# A nanobody against a Bergeyella zoohelcum lipoprotein

An alanine, set with a serine between two cysteines in a loop, was the landmark of the site addressed here. The target was the lipoprotein involved with copper homeostasis and adhesion from Bergeyella zoohelcum, and the binder was a nanobody of 114 residues. All structures and outcomes below were computed, and none was measured at the bench.

Target: MKKMMLPIMVTTLLAVSCSKKEEHAPISTEENSEQLVVNEWQGTYEGIVPCASCEGIKKELTMNADNSYRMVSEYLGEKEAQFDEQGNVEWDATKKFGTFKDHKDTTNVSVFRFENGSAYLVSEVGDMEIKQEYKLTKK

Starting nanobody: DVQLQESGGGLVQAGGSLRLSCAASGSISSFYALGWWRQAPGKEREFVARIAYDGSIRLADSVKGRFTISIDSAENTLALQMNRLKPEDTAVYYCFADSAISYWGQGTQVTVSS

Structure prediction before any mutation:
Amino acid sequence: MKKMMLPIMVTTLLAVSCSKKEEHAPISTEENSEQLVVNEWQGTYEGIVPCASCEGIKKELTMNADNSYRMVSEYLGEKEAQFDEQGNVEWDATKKFGTFKDHKDTTNVSVFRFENGSAYLVSEVGDMEIKQEYKLTKK
Amino acid sequence: DVQLQESGGGLVQAGGSLRLSCAASGSISSFYALGWWRQAPGKEREFVARIAYDGSIRLADSVKGRFTISIDSAENTLALQMNRLKPEDTAVYYCFADSAISYWGQGTQVTVSS
Repeated sequence: MKKMMLPIMVTTLLAVSCSKKEEHAPISTEENSEQLVVNEWQGTYEGIVPCASCEGIKKELTMNADNSYRMVSEYLGEKEAQFDEQGNVEWDATKKFGTFKDHKDTTNVSVFRFENGSAYLVSEVGDMEIKQEYKLTKK
Repeated sequence: DVQLQESGGGLVQAGGSLRLSCAASGSISSFYALGWWRQAPGKEREFVARIAYDGSIRLADSVKGRFTISIDSAENTLALQMNRLKPEDTAVYYCFADSAISYWGQGTQVTVSS
């Protein structure tokens, strides 16, 4: 009676074999485009962006496979001055822009454009201007 | 996004006082720091003052003892009280906010006549 589950596993193995022919199976791209962008861009990004009243803002952005993020901002030249933000990434329709809202303060929002293996802090979704001083490089 | 608008600039005689205000579109208490830079004609921008989220204050040496920076949480504004103004204080004053990036206002003109 308990061995009946073993025959079902054989069927599962055949389904896995069919899955390998999914170069003809268009569903995965359309159904889970967010997971594809998450998989492409997950990792840790680091850079120093301009600061009006300090030596620079060192940013470390970690993006996880579950679409969560953590961002640490250190205000350089300031004693014990850093902020820790967490949340989930909101991808735009093009999957080139991510909006990062802090769970603890949803008015604290950052937008990054993902291009050429790097993350660029930009003013809003759709901002096509890339500035090198706002670049975070993948570690 | 964050928008900053300065007000309170104008013409004043040397020795006089002015109070600048900066209104923010978001909660002013959510920024790491808020402050002022100024730019006189033909000169580079010069730091004036900032107040950080922990209440710590930094002033340029040229304005210490004359300028006071403060936050009005009820009005959601940053203020710069400028006393004993000198002709060399003549400049456009820019409000800034440090957060994920630095945000800037459009500036307000202060002119100090001798």

Numbering runs sequentially along each chain and follows no antibody scheme. In the starting model, the binder's CDR3 loop and two framework tryptophans gathered around target A52 and S53. Binder Y32, in CDR1, lay against target Y75, E78, A81 and F83, while the CDR2 arginines R50 and R58 paired with target E78. Each round made one or more replacements in the running best nanobody and was compared with it.

## Round 1: D98N

The CDR3 replacement D98N was predicted to weaken binding greatly. The aspartate had formed hydrogen bonds with the backbone of target A52 and S53 and with the S53 side chain. Asparagine is similar in shape, but lacks the charge and trades an accepting oxygen for a donor group. The variant could not be placed reliably on the target, and the starting design stayed.

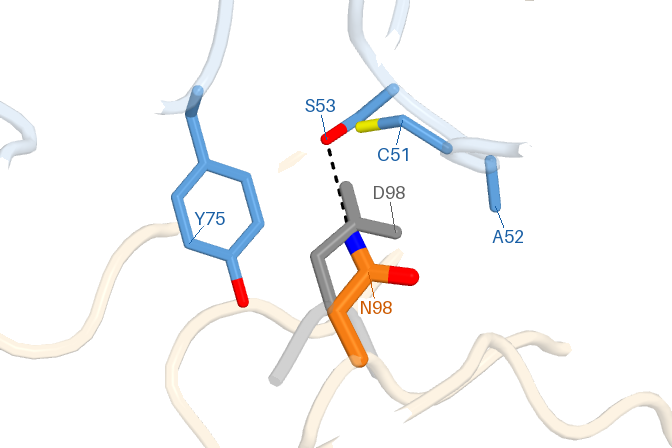
D98N beside target C51, A52, S53 and Y75, with the old side chain gray, the new one orange and target residues blue. Dashes in these pictures mark polar contacts in a single prediction; some don't hold up in repeat predictions, and the text doesn't count them.

## Round 2: F96R

With F96R, also in CDR3, the nanobody was predicted to bind far more weakly. The phenylalanine had rested against target A52 and S53, and no dependable arrangement of the complex emerged with arginine. A plausible cause was the cost of putting a charge against the alanine's nonpolar methyl group. F96 was retained.

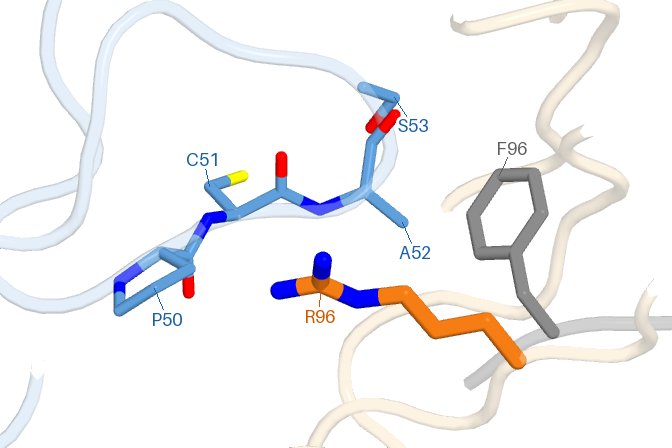
F96R with the target loop residues P50, C51, A52 and S53.

## Round 3: I101M

I101M was predicted to strengthen binding and gave a new running best. At this CDR3 position isoleucine had touched only target L121, whereas methionine reached target Y134 as well. Its longer, unbranched chain probably followed this hydrophobic surface more closely. Binder D98 also gained contact with target C51, and the improvement came despite binder D1 approaching the like charge of target E124.

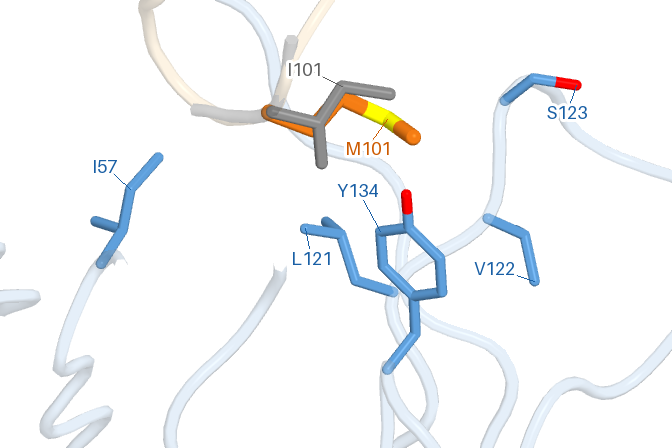
I101M among target I57, L121, V122, S123 and Y134.

## Round 4: D98N

Repeated alongside M101, D98N again brought a large loss in predicted binding and was discarded. This time the new contacts could be read: asparagine kept the hydrogen bond to the target S53 side chain, but lost those to the backbone of A52 and S53, along with the packing against C51 and A52. This suggested that the loop's backbone NH groups were best served by a carboxylate.

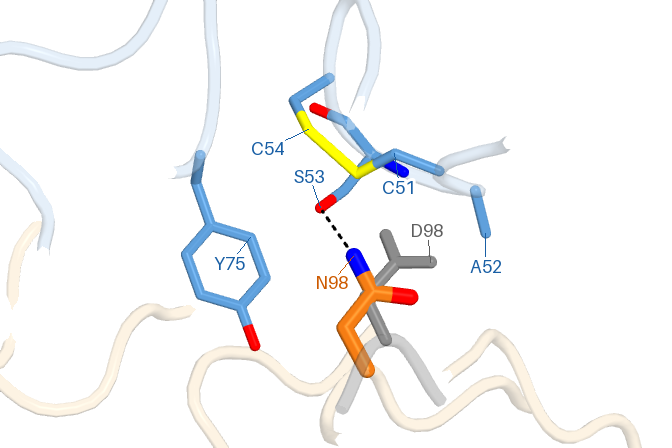
D98N near target C51, A52, S53, C54 and Y75.

## Round 5: S99R

The variant carrying S99R in CDR3 was predicted to bind more tightly and became the running best. Serine had offered only a hydrogen bond from its backbone to target Y75. Arginine preserved this, lay along target N108, and donated hydrogen bonds to N108 and the backbone of target T107. Its length apparently brought within reach polar groups too distant for serine.

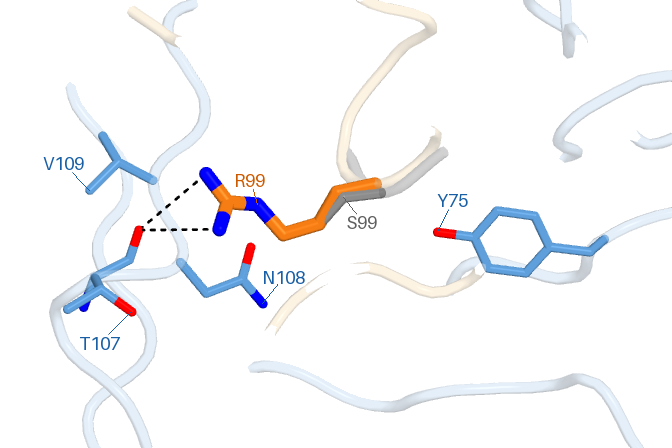
S99R with target Y75, T107, N108 and V109.

## Round 6: F96Y

Predicted binding weakened with F96Y, which was not kept. Both rings leaned on target A52 and S53, so the contacts did not explain the difference. Taken with F96R, the result hinted that polar groups were unwelcome at this position.

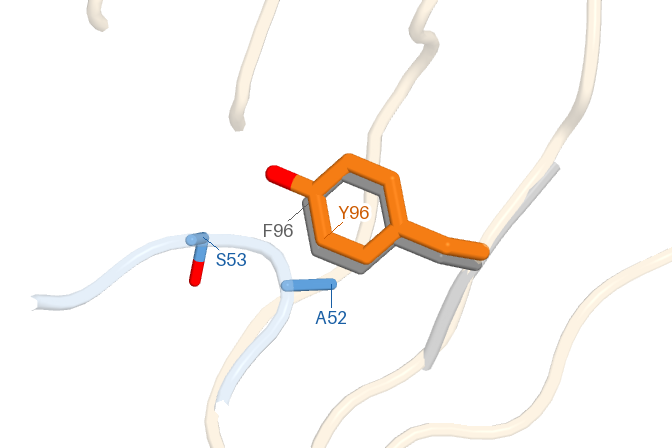
F96Y next to target A52 and S53.

## Round 7: L34T, R58K, R99S and M101L

Together, L34T, R58K, R99S and M101L were predicted to weaken binding, leaving the running best unchanged. Binder S99 gave up target T107 and N108, and binder L101 no longer reached target Y134. In CDR2, K58 kept the salt bridge to target E78 but lost a hydrogen bond to the target S53 backbone, while CDR1 position 34 had no lasting contact in either form. Undoing the two earlier gains was a likely cause, although no replacement was isolated.

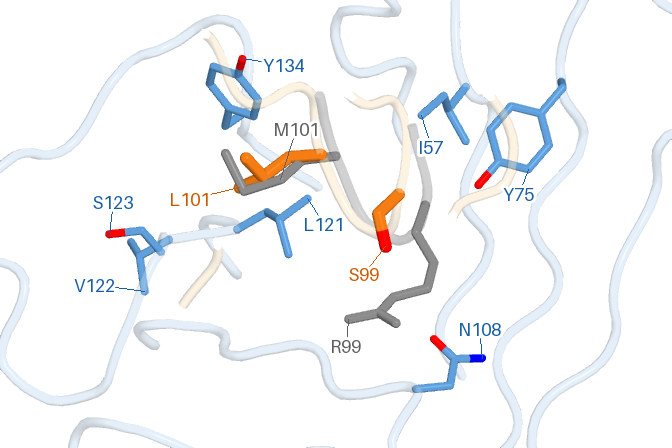
R99S and M101L amid target residues including Y75, N108, L121 and Y134.

## Round 8: D98N

In the design holding both R99 and M101, D98N was predicted to weaken binding, though less severely than before. Asparagine bonded to the target S53 side chain and touched target Y75, but again lost the hydrogen bonds to the loop's backbone. The new contact seemed a poor substitute for them, and aspartate stayed.

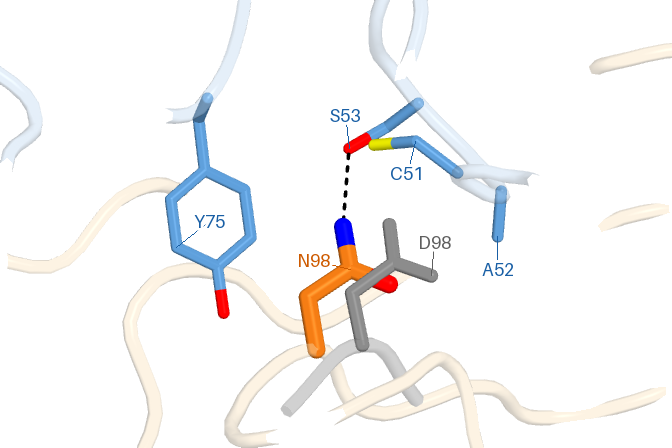
D98N shown with target C51, A52, S53 and Y75.

## Round 9: S102Y

Much weaker binding was predicted for S102Y, and it was dropped. This CDR3 serine had formed a hydrogen bond to the backbone of target A52. Tyrosine lost that bond and spread over target P50, C51 and A52, while the backbone of binder A100 let go of target K59. The bulky ring probably displaced CDR3, adding contact surface at the expense of well-placed hydrogen bonds.

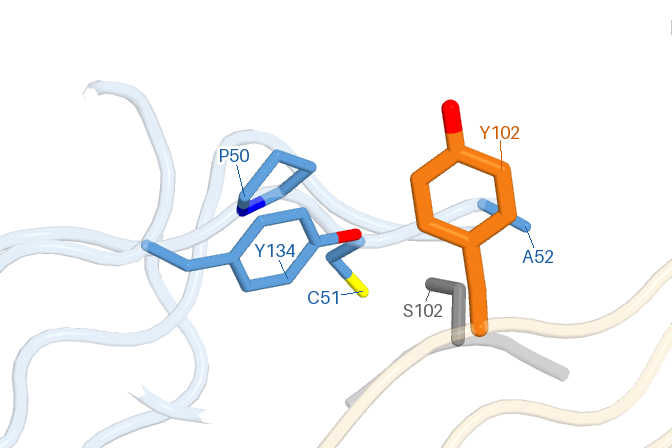
S102Y with target P50, C51, A52 and Y134.

## Round 10: S29D, I57T, F96V and A100Q

The combination of S29D, I57T, F96V and A100Q was predicted to bind more tightly, and all four replacements entered the running best. Binder Q100 kept alanine's backbone bond to target K59, added hydrogen bonds to target K59, E85 and N108, and rested on target S110. An amide both donates and accepts, which suits such a mixed polar patch.

The smaller binder V96 still touched target A52 but no longer S53, and binder positions 29 and 57 made no stable contact. Elsewhere, binder Y32 shifted from target E78 to C54 and K79, and binder W37 lost its bond to the target A52 backbone. The glutamine offered the most visible explanation, but the gain belonged to the set.

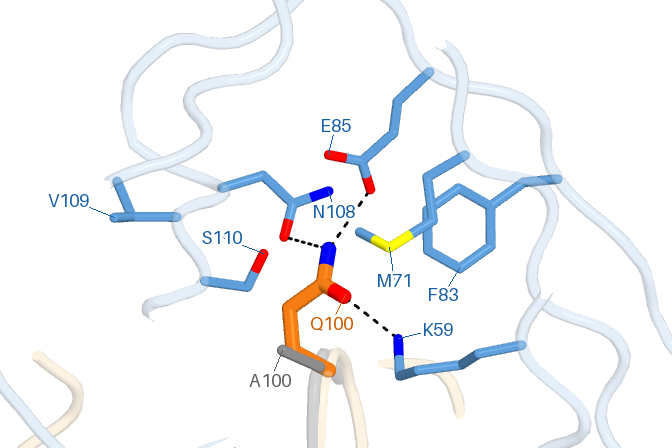
A100Q among target residues including K59, E85, N108 and S110.

## Round 11: Y53R

Y53R, in CDR2, was predicted to weaken binding and was set aside. The tyrosine had lain against target K79 and A81, whereas arginine merely grazed target F83. Binder Y32 also lost its packing against target C54 and K79. An aromatic ring can cover the hydrocarbon stem of a lysine, where another positive side chain may be repelled.

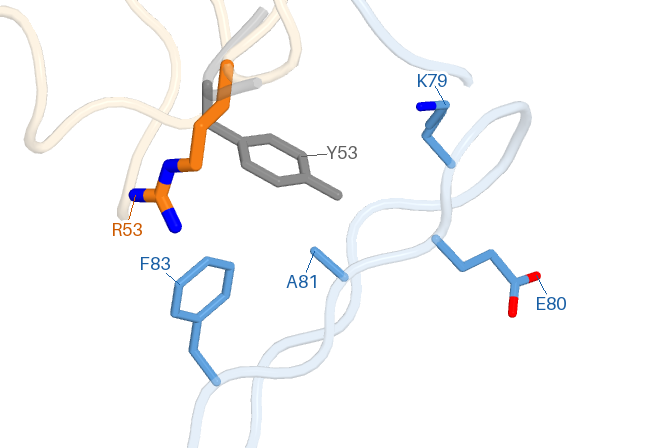
Y53R near target K79, E80, A81 and F83.

## Round 12: R99G, Q100S, M101F and S102T

Rewriting CDR3 with R99G, Q100S, M101F and S102T gave a design predicted to bind more weakly, so none was kept. Glycine forfeited the links to target T107 and N108. Binder S100 bonded to the target V109 backbone but lost target K59, E85 and N108, and binder T102 lost the hydrogen bond to target A52. The phenylalanine added contact with target V122 and S123, though its own effect could not be separated from these losses.

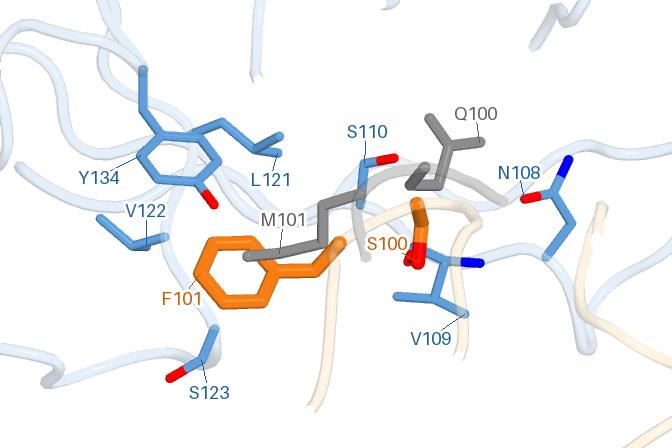
Q100S and M101F with target N108 to S110, L121 to S123, and Y134.

## Round 13: S102T

On its own, S102T lowered predicted affinity, and serine remained. Threonine kept the hydrogen bond to the target A52 backbone and pressed against that residue, but binder V96 and W104 lost their contact with it. Read alongside S102Y, this suggested a space so tight that even an extra methyl group disturbed its neighbors.

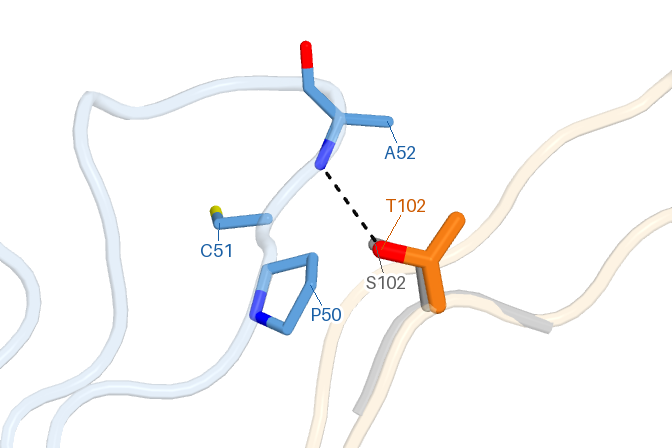
S102T beside target P50, C51 and A52.

## Round 14: Y53K

The Y53K variant was predicted to bind more weakly and was not carried forward. Lysine found no lasting partner to replace the ring's contacts with target K79 and A81, and binder Y32 slipped from target C54 and K79 toward E78. As with arginine, loss of the ring and addition of a positive charge could each have contributed.

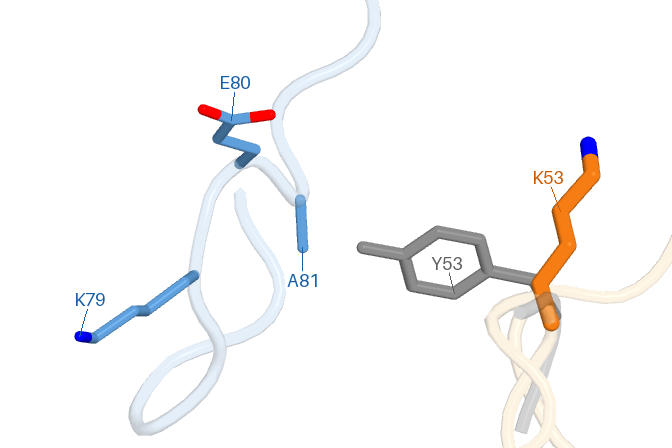
Y53K with target K79, E80 and A81.

## Round 15: Y32F

Y32F left predicted binding about the same, and the running best kept its tyrosine. Phenylalanine still met target Y75 and A81, but exchanged target C54 and K79, including the hydrogen bond to the K79 backbone, for E78. Binder Y53 and D54 lost packing against target K79, while binder R50 gained bonds to target S53 and E78. The hydroxyl appeared dispensable, perhaps because these shifts offset one another.

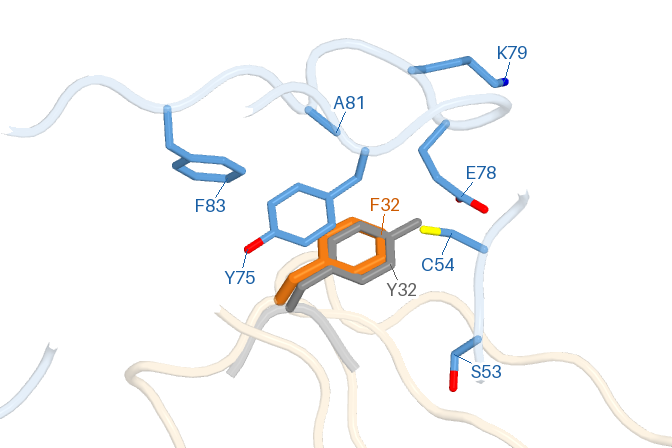
Y32F among target residues including C54, Y75, E78, K79 and A81.

## Round 16: A52W

A52W, at the binder's own position 52 in CDR2, made little difference to predicted binding and was not adopted. The alanine had only brushed target K79, whereas tryptophan lay against both E78 and K79. Binder V96, however, lost contact with target A52. There seemed to be room for a large ring here, but no net reward.

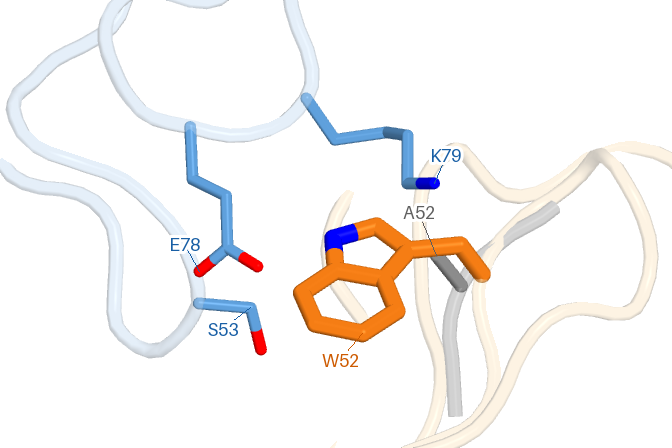
Binder A52W near target S53, E78 and K79.

## Round 17: Y32R, R50L, D54L and V96P

Y32R, R50L, D54L and V96P were together predicted to weaken binding sharply, and the set was discarded. It removed the CDR1 ring, the arginine touching target S53 and the aspartate forming a salt bridge with target K79, and it put a backbone-constraining proline into CDR3. No trustworthy model of the complex resulted, and the loss could not be assigned to any one replacement.

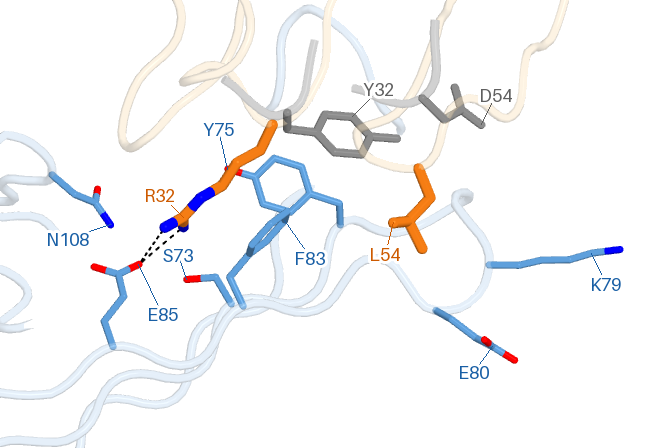
Y32R and D54L with target residues including Y75, K79, E80 and F83.

## Round 18: R58V

Predicted binding was essentially unchanged by R58V, and the running best stood. This CDR2 arginine had engaged target S53 and E78 at the start, but by now had no persistent contact, and valine made none either.

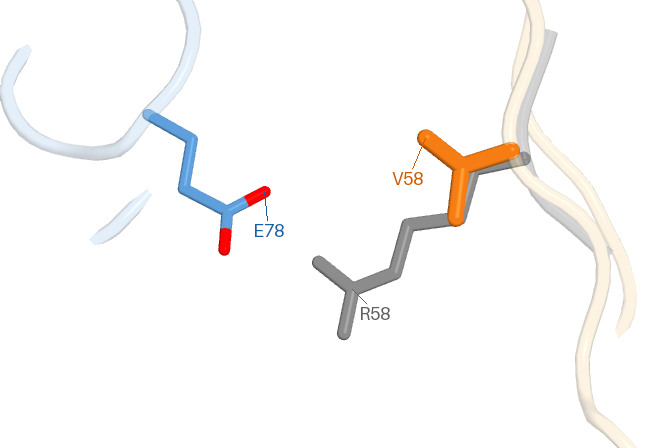
R58V shown with target E78.

## The resulting design

The best design overall came from round 10 and carried S29D, I57T, F96V, S99R, A100Q and I101M. It was predicted to bind far more tightly than the starting nanobody, with a confidently modelled interface.

Final nanobody: DVQLQESGGGLVQAGGSLRLSCAASGSIDSFYALGWWRQAPGKEREFVARIAYDGSTRLADSVKGRFTISIDSAENTLALQMNRLKPEDTAVYYCVADRQMSYWGQGTQVTVSS

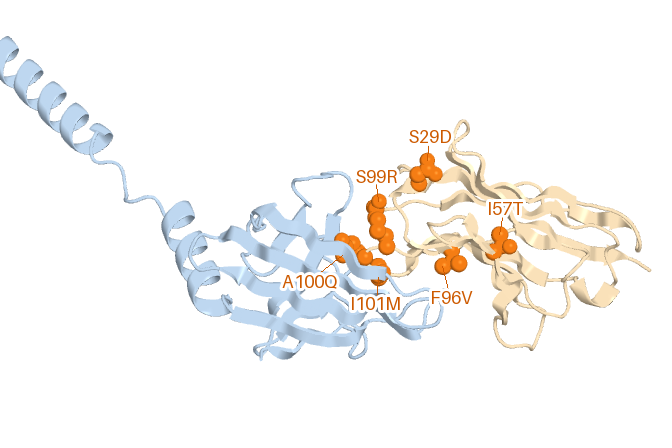
The whole final complex, with the target pale blue, the binder pale orange and the side chains that differ from the start as orange spheres.

## What this target wanted from a binder

The predictions favored a close fit around target A52 and S53: aspartate at binder position 98 to engage the loop's backbone, a small serine at 102, and nonpolar phenylalanine or valine at 96. Further along CDR3 they favored reach, with arginine at 99 for target T107 and N108 and methionine at 101 for target L121 and Y134. Glutamine at 100 suited target K59 and E85, although it was never tested alone.

Around target K79 and A81, the favored binder had tyrosine at 53 and either tyrosine or phenylalanine at 32, with its D54 supplying a salt bridge. Binder positions 52 and 58 tolerated the replacements tried. The predictions argued against asparagine at 98, added bulk at 102, arginine or tyrosine at 96, and a positive side chain in place of the ring at 53.